Fitting a minibinder to the loops of a bacterial ChrR-like cupin

A site made mostly of loops poses a mixed chemical problem. Exposed backbone groups and polar side chains need new partners when a binder displaces their water, while nearby aromatic rings offer nonpolar surface to cover. The target here, a bacterial ChrR-like cupin domain-containing protein, presents such a site, with one short helical stretch among the loops.

Target sequence: MNTEAEVTHDREPEDGYWNPLAPESADRWHPVSGLEGRAEELTLHEDPALGTYTRLTRFLPGADTTEFGGKSHTYPEQVMILSGRLYDEAVGRWLTAGDYVARPPGQWHGPFRTETGCVVLEVSFPGRVR

Starting minibinder, 71 residues: MRVEEMTTEELIEYGRRNRDPEKRVEAQSELNKRARRRLGLPANDRPVSNAELAANDPEFREALRRVRERR

Modelled complex:
């Protein structure tokens, strides 16, 4: 049993597991630039030189990105809904926990909205394939 | 028609309306390149969302507003 305060569950726990959704991780979440008050993100892993990332995005209750329109990316992105519900206007339906998509470069998505909030896992490893 | 010759507003519409994913990538790549240049962002920075562009790049923000008003 670990009985000391030096156990750092919110940064680098001894066994490498940590919970980004736990209250002790709250200070690791940051507003998405341009979506302050509507969306936050927490990067789990990234390598900017390769363009890879594993990231969580948390849409807050009432979030709506309609004013920014939909978009596509120049890189691939895989997404899984972890909790809550998210409306994707580009496909015209609500997405719920467990829904998954692998978006190739150029695939249109959004704008998004949610009433009660939504947490999504986002992954990209753009590969070196031409 | 080359993406380098399009205005920011034209690029947004081209990417939105074109169903060809390669054309969308081409347009978005040009938008990202222009924004990085205007904002002084380093090369290989993480991807920039429309919301982040609108918050930080006045040209993109105005172009997006005009596209939305035509709808």
């Amino acid at each position: 049993m670990n009985t000391e305060a030096e156990v750092t569950h919110d940064r680098e726990p001894e066994d490498g597991y940590w919970n980004p959704l736990a209250p002790e991780s709250a200070d690791r979440w940051h507003p998405v630039s341009g979506l302050e008050g509507r969306a936050e993100e927490l990067t789990l892993h990234e390598d900017p030189a390769l363009g890879t990332y594993t990231r969580l995005t948390r849409f807050l209750p009432g979030a709506d990105t309609t004013e920014f329109g939909g978009k596509s990316h120049t890189y691939p992105e895989q997404v899984m809904i972890l909790s809550g519900r998210l409306y994707d206007e580009a496909v015209g339906r609500w997405l719920t926990a467990g829904d998954y998509v692998a978006r190739p470069p150029g695939q249109w998505h959004g704008p998004f909205r949610t009433e009660t909030g939504c947490v999504v896992l986002e992954v990209s490893f753009p590969g070196r394939v031409r | 028609m080359r993406v380098e010759e399009m205005t920011t507003e034209e690029l947004i519409e081209y990417g939105r309306r074109n169903r060809d994913p390669e054309k969308r990538v081409e347009a978005q790549s040009e938008l990202n390149k222009r924004a990085r240049r205007r904002l002084g962002l380093p090369a290989n920075d993480r991807p920039v969302s429309n919301a982040e562009l609108a918050a930080n790049d006045p040209e993109f923000r105005e172009a997006l507003r005009r596209v939305r008003e035509r709808r």

All structures here are computed, and every outcome is a prediction about the interface rather than a measurement. Each round makes one mutation in the template, meaning the best design so far.

Round 1. N50E changes Asn50 in the binder's third helix, which hydrogen-bonds to the backbone of target Phe68 and Gly70 and rests against Lys71. The mutation is predicted to destabilize the complex and is dropped. The variant cannot be placed reliably on the target. Unlike asparagine, glutamate has no side-chain hydrogen-bond donor, which may matter beside this backbone.

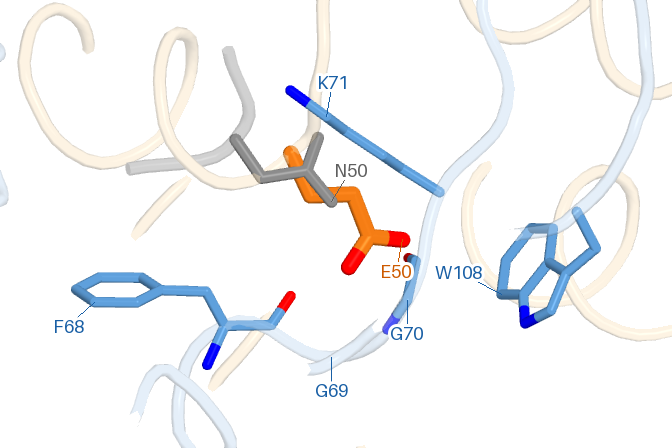
N50E laid onto the template's pose, with the old side chain gray, the new one orange, and target residues including Phe68, Gly70 and Lys71 blue. Here and below, any dashes link polar atoms that lie close in one sampled model; the discussion ignores those that don't recur across predictions.

Round 2. V25A shortens Val25 in the binder's second helix, where it contacts target Thr74 and Pro105. Alanine comes out behind in the prediction, so valine stays. No dependable binding geometry emerges, perhaps because the missing methyl groups leave this patch poorly covered.

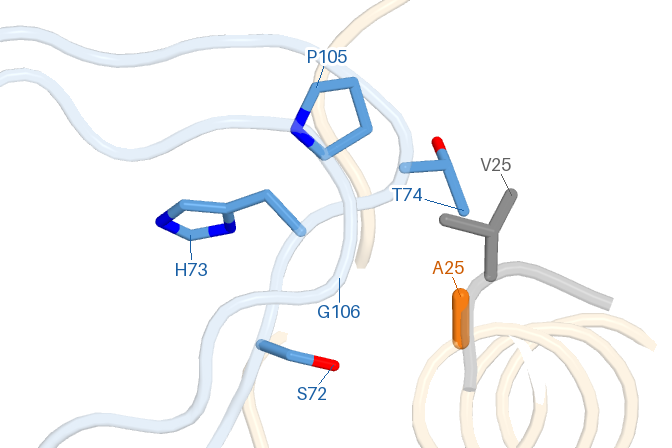
V25A beside target Thr74, Pro105 and Gly106.

Round 3. N50L replaces the binder amide that bonds to the backbone of target Phe68 and Gly70 with a hydrocarbon of similar size. The predicted complex is less stable, and the template is unchanged. The variant's placement is uncertain, but together with N50E, the result suggests that this position needs hydrogen bonding as well as shape.

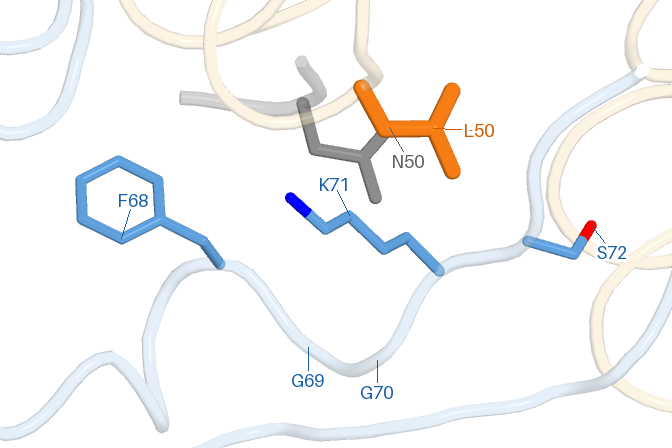
N50L near the target stretch from Phe68 to Ser72.

Round 4. N44D puts a negative charge in a binder loop, where Asn44 only grazes target Pro48. The variant falls behind in the prediction and is set aside. It has no trustworthy bound arrangement, and so faint an original contact does not explain the loss.

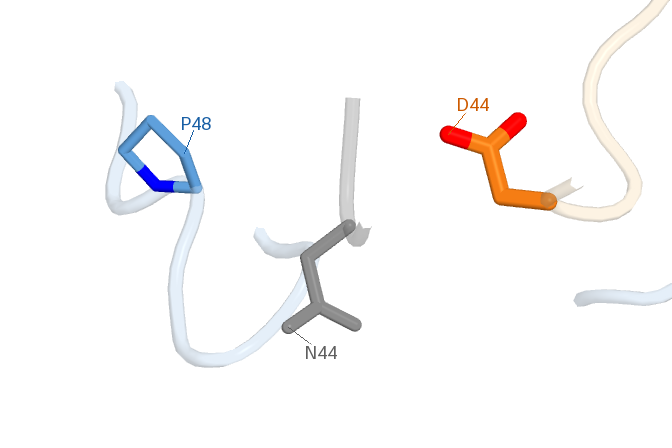
N44D laid onto the template's pose, with target Pro48.

Round 5. P47D replaces a binder loop proline that lies against target Tyr75. This is predicted to stabilize the complex, and the variant becomes the template. Asp47 keeps the Tyr75 contact, forms a salt bridge with target Lys71, and hydrogen-bonds to His73 and Thr74, including the latter's backbone. The carboxylate probably helps by engaging polar groups that proline cannot.

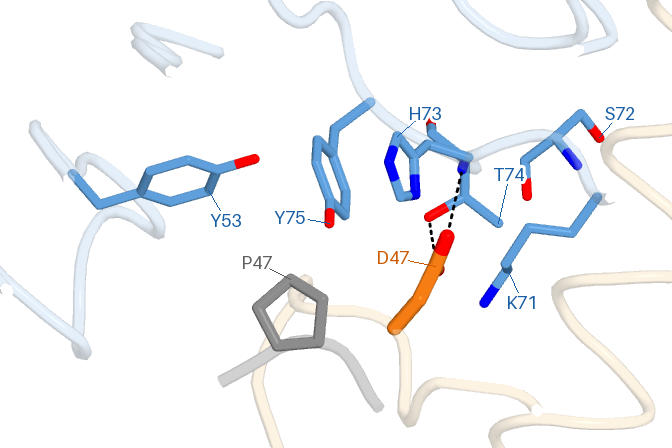
P47D among target Lys71, His73, Thr74 and Tyr75.

Round 6. S49F enlarges Ser49, a binder loop residue that lightly brushes target Ser33 and Lys71. The prediction puts it far behind, and serine is retained. No convincing pose is found. A phenyl ring may be too large here, since sparse contact does not necessarily mean spare room.

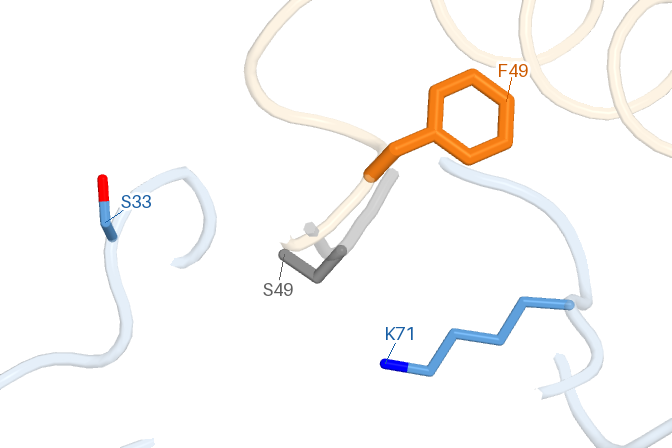
S49F with target Ser33 and Lys71.

Round 7. L64Y alters Leu64 in the binder's fourth helix, which leans on target Phe68. Tyrosine is predicted to destabilize the complex and is not kept. It still contacts Phe68 and adds hydrogen bonds to the backbone of Phe68 and Gly69. However, binder Val48 and Glu52 lose their backbone hydrogen bonds to target Lys71 and Ser33, respectively, which may outweigh the local gain.

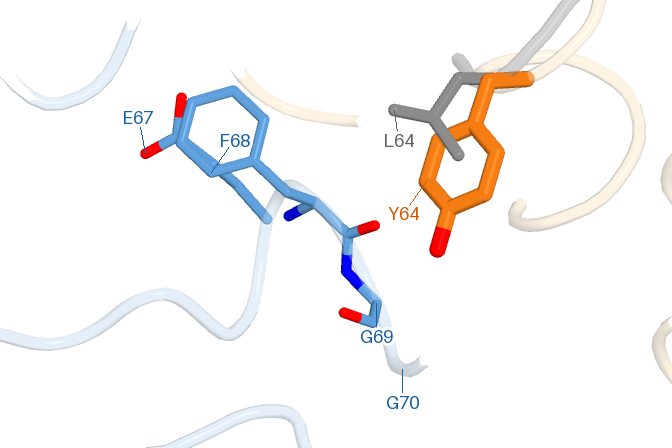
L64Y beside target Glu67, Phe68, Gly69 and Gly70.

Round 8. T8S removes a methyl group from Thr8 in the binder's first helix, which has no persistent contact with the target. It comes out ahead in the prediction and joins P47D in the template. Ser8 makes no lasting contact either. Binder Asp47 loses its packing against target His73, and the hydrogen bonds from Val48 to target Lys71 and from Asn50 to target Gly70 disappear. These changes do not explain the gain.

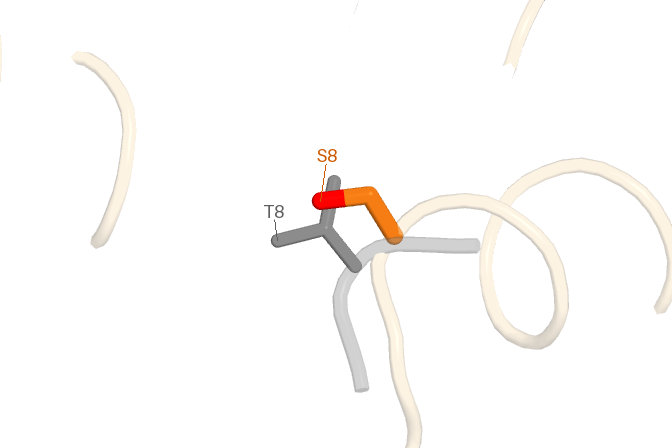
T8S, with no target residue close enough to draw.

Round 9. K23R exchanges one positive side chain for another in the binder's second helix, where Lys23 does not steadily touch the target. Predicted stability is essentially unchanged, so the template keeps lysine. Arg23 also finds no regular partner, which probably explains the indifference.

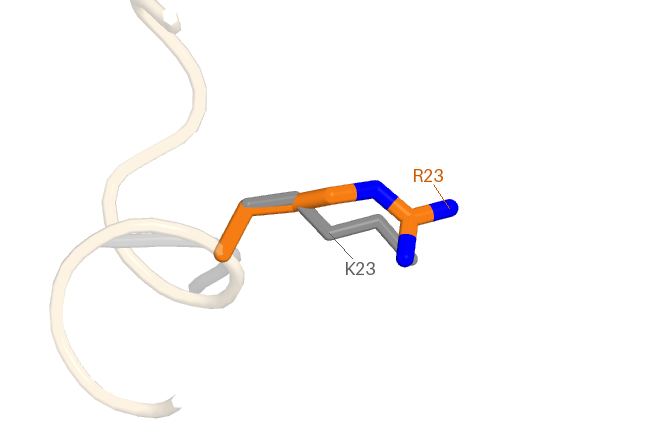
K23R, with no target residue within drawing range.

Round 10. A51L adds bulk to the binder's third helix, where Ala51 nestles against target Gly34, Leu35 and Phe68. It is predicted to destabilize the complex greatly and is discarded. The binder shifts, with Leu51 meeting target Val32 and Leu35. Binder Ser49 and Asn50 gain hydrogen bonds to target Glu41 and His73, but Asn50 and Ala54 lose their hold on Phe68. The original fit seems to leave room for little more than a methyl group.

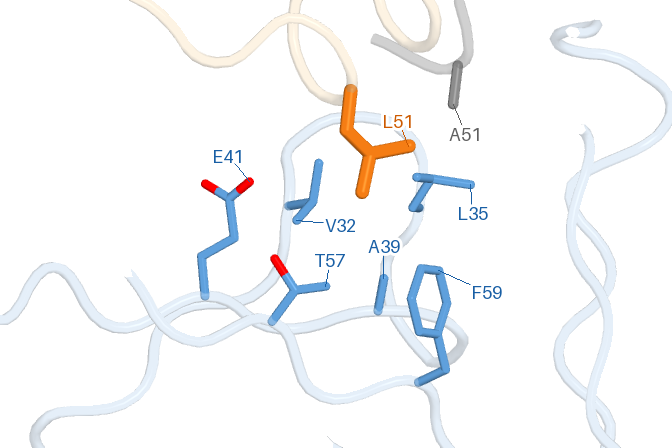
A51L with the old binder laid onto the new pose, near target Val32, Leu35 and Glu41.

Round 11. S29F places a ring in the binder's second helix, where Ser29 just reaches target Thr74. The prediction is about level, and the template stands. Phe29 lies against Thr74, and binder Asn50 regains its bond to the target's Gly70 backbone. Added contacts evidently need not bring a net benefit.

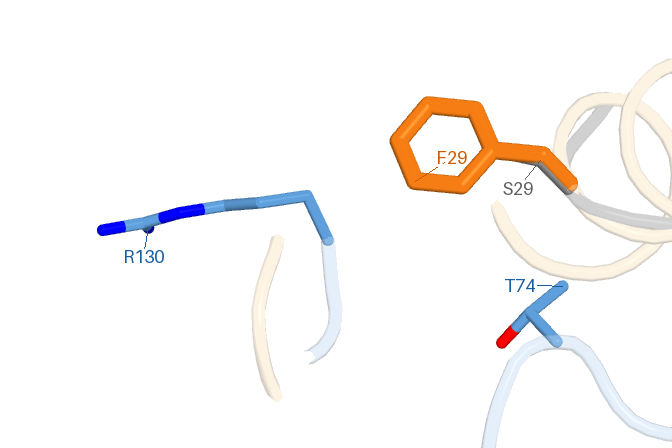
S29F with target Thr74 and Arg130.

Round 12. N50W substitutes tryptophan for binder Asn50, which in this template hydrogen-bonds to the backbone of target Phe68. The variant trails in the prediction, so asparagine remains. Trp50 only skims Phe68 and Gly70. With acidic, aliphatic and aromatic replacements all behind, a compact amide appears best matched to this backbone.

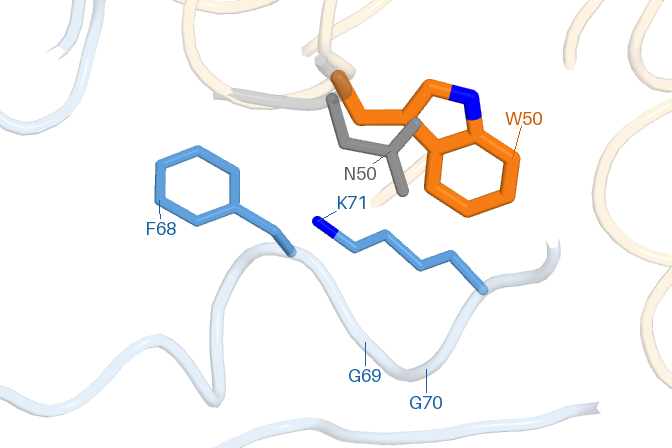
N50W beside target Phe68, Gly69, Gly70 and Lys71.

Round 13. R24E reverses a charge in the binder's second helix. Arg24 contacts target Gly106 and Trp108 and hydrogen-bonds to the Gly106 backbone. A less stable complex is predicted, and arginine stays. Glu24 touches both residues but bonds to target Ser72 instead. Arginine's positive, hydrogen-donating group probably suits a backbone carbonyl and an aromatic ring better.

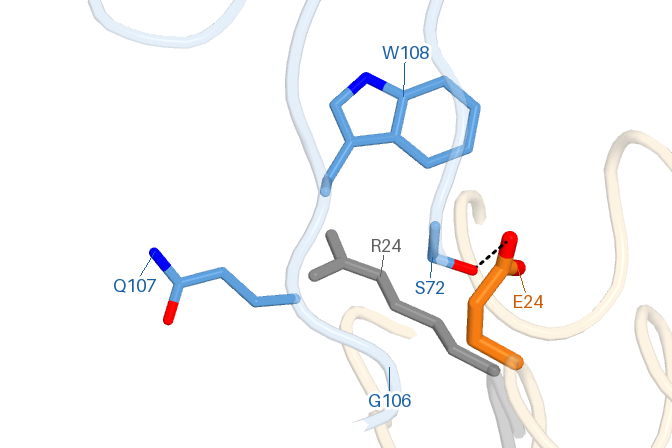
R24E among target Ser72, Gly106, Gln107 and Trp108.

Round 14. E52I replaces Glu52, which sits against target Ser33 from the binder's third helix. Isoleucine comes out far behind in the prediction and is dropped. Its contacts cannot be read, because the pose is unreliable. A branched nonpolar side chain may suit neither the helix nor the polar serine opposite.

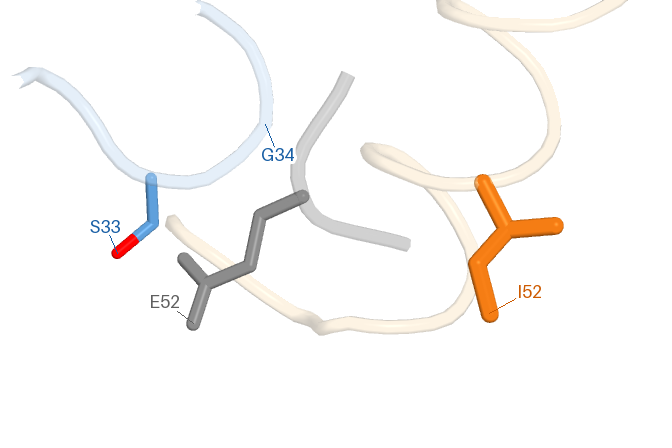
E52I laid onto the template's pose, with target Ser33 and Gly34.

Round 15. V25I adds one carbon to the binder valine covering target Thr74 and Pro105. The two designs roughly tie in the prediction, and valine is kept. Ile25 preserves both contacts and also reaches target Gly106. Taken with V25A, this suggests that valine already supplies enough nonpolar bulk.

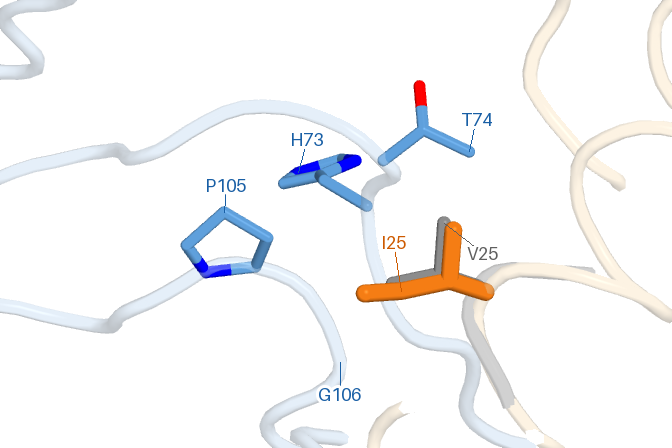
V25I near target His73, Thr74, Pro105 and Gly106.

Round 16. D47Q puts a longer, neutral amide in place of binder Asp47, whose steady contact in this template is target Tyr75. Predicted stability hardly moves, so aspartate stays. Gln47 touches Tyr75 and hydrogen-bonds to target His73 and the Ser72 backbone, while binder Arg24 loses its bond to target Gly106. Polar contacts here may matter more than negative charge itself.

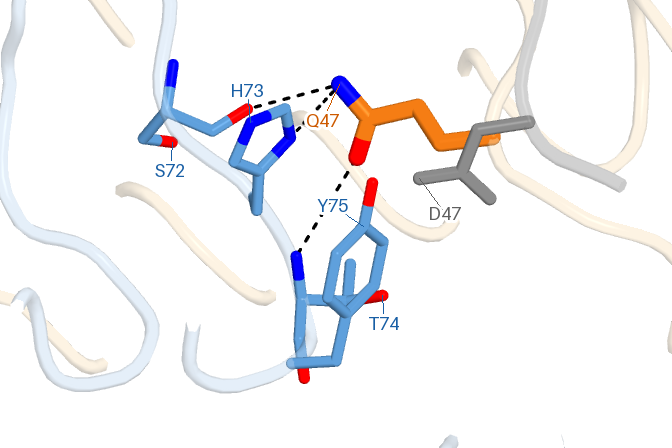
D47Q beside target Ser72, His73, Thr74 and Tyr75.

Round 17. N32D introduces an acid in the binder's second helix, where Asn32 makes only glancing contact with target Thr74. The mutation is predicted to stabilize the complex and enters the template. Asp32 merely brushes target Lys71 and Thr74, but the hydrogen bonds from binder Val48 to Lys71 and from binder Asn50 to target Gly70 return. Attraction to the lysine may help seat the binder, although no direct salt bridge from Asp32 appears.

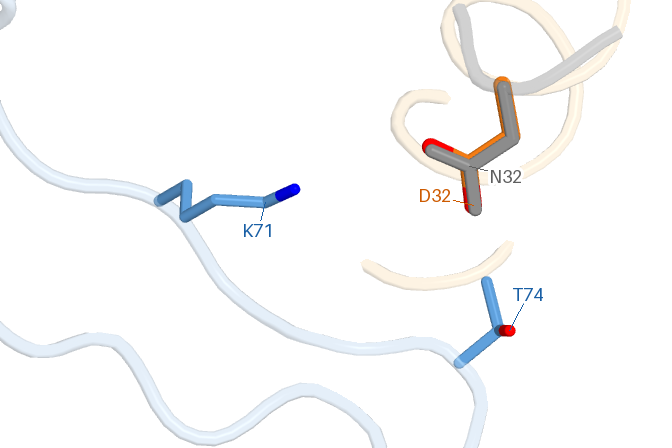
N32D with target Lys71 and Thr74.

Round 18. Q28A trims Gln28, which presses on target Thr74 from the binder's second helix. The predicted destabilization is large, and the template holds. Ala28 scarcely reaches the target. Binder Ile12 gains contact with target Trp108, but Arg24 loses it, and Val25 leaves Thr74. Binder Asp47 trades its salt bridge with target Lys71 for one with Arg55 and bonds to Tyr75. Glutamine seems to brace the surrounding contacts.

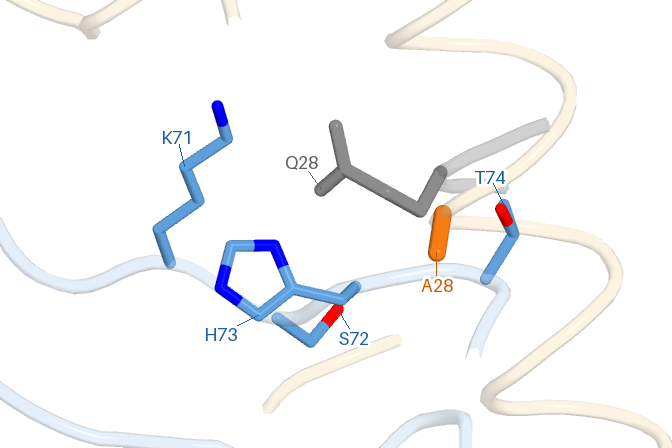
Q28A near target Lys71, Ser72, His73 and Thr74.

The best design is T8S+N32D+P47D. It comes out far ahead of the start in the prediction, and its interface is modelled with confidence.

Final sequence: MRVEEMTSEELIEYGRRNRDPEKRVEAQSELDKRARRRLGLPANDRDVSNAELAANDPEFREALRRVRERR

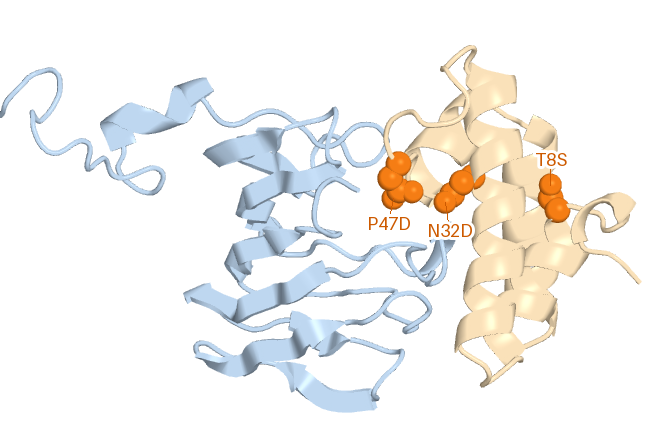
The whole final complex, with the target pale blue, the binder pale orange and the side chains of T8S+N32D+P47D as orange spheres.

The predictions favor a binder that covers two patches and places polar groups along the target loop between them. At the first patch, binder Ala51, Ala54 and Leu64 gather around target Phe68, while Asn50 bonds to the adjacent backbone and Glu52 rests on target Ser33. Position 50 appears to need a compact amide, and position 51 a very small side chain.

At the second patch, binder Gln28 and Val25 cover target Thr74, with Val25 also reaching Pro105, while Arg16 and Arg24 lie against target Trp108. The favored choices are glutamine over alanine at 28, valine or isoleucine at 25, and arginine over glutamate at 24.

Along the target loop from Lys71 to Tyr75, the predictions prefer aspartate or glutamine at binder position 47 and aspartate at 32, with the Val48 backbone bonded to Lys71. Binder Arg68 also touches target Glu67, and binder Arg71 pairs with target Glu89, though no round tests either. Serine at binder position 8 is favored for reasons the contacts do not reveal.

The predictions argue against bulky side chains at binder positions 49 to 51, isoleucine at 52, tyrosine at 64, acids at 24, 44 or 50, and trimming 25 or 28 to alanine. On this target, a new contact has to be weighed against the ones it displaces.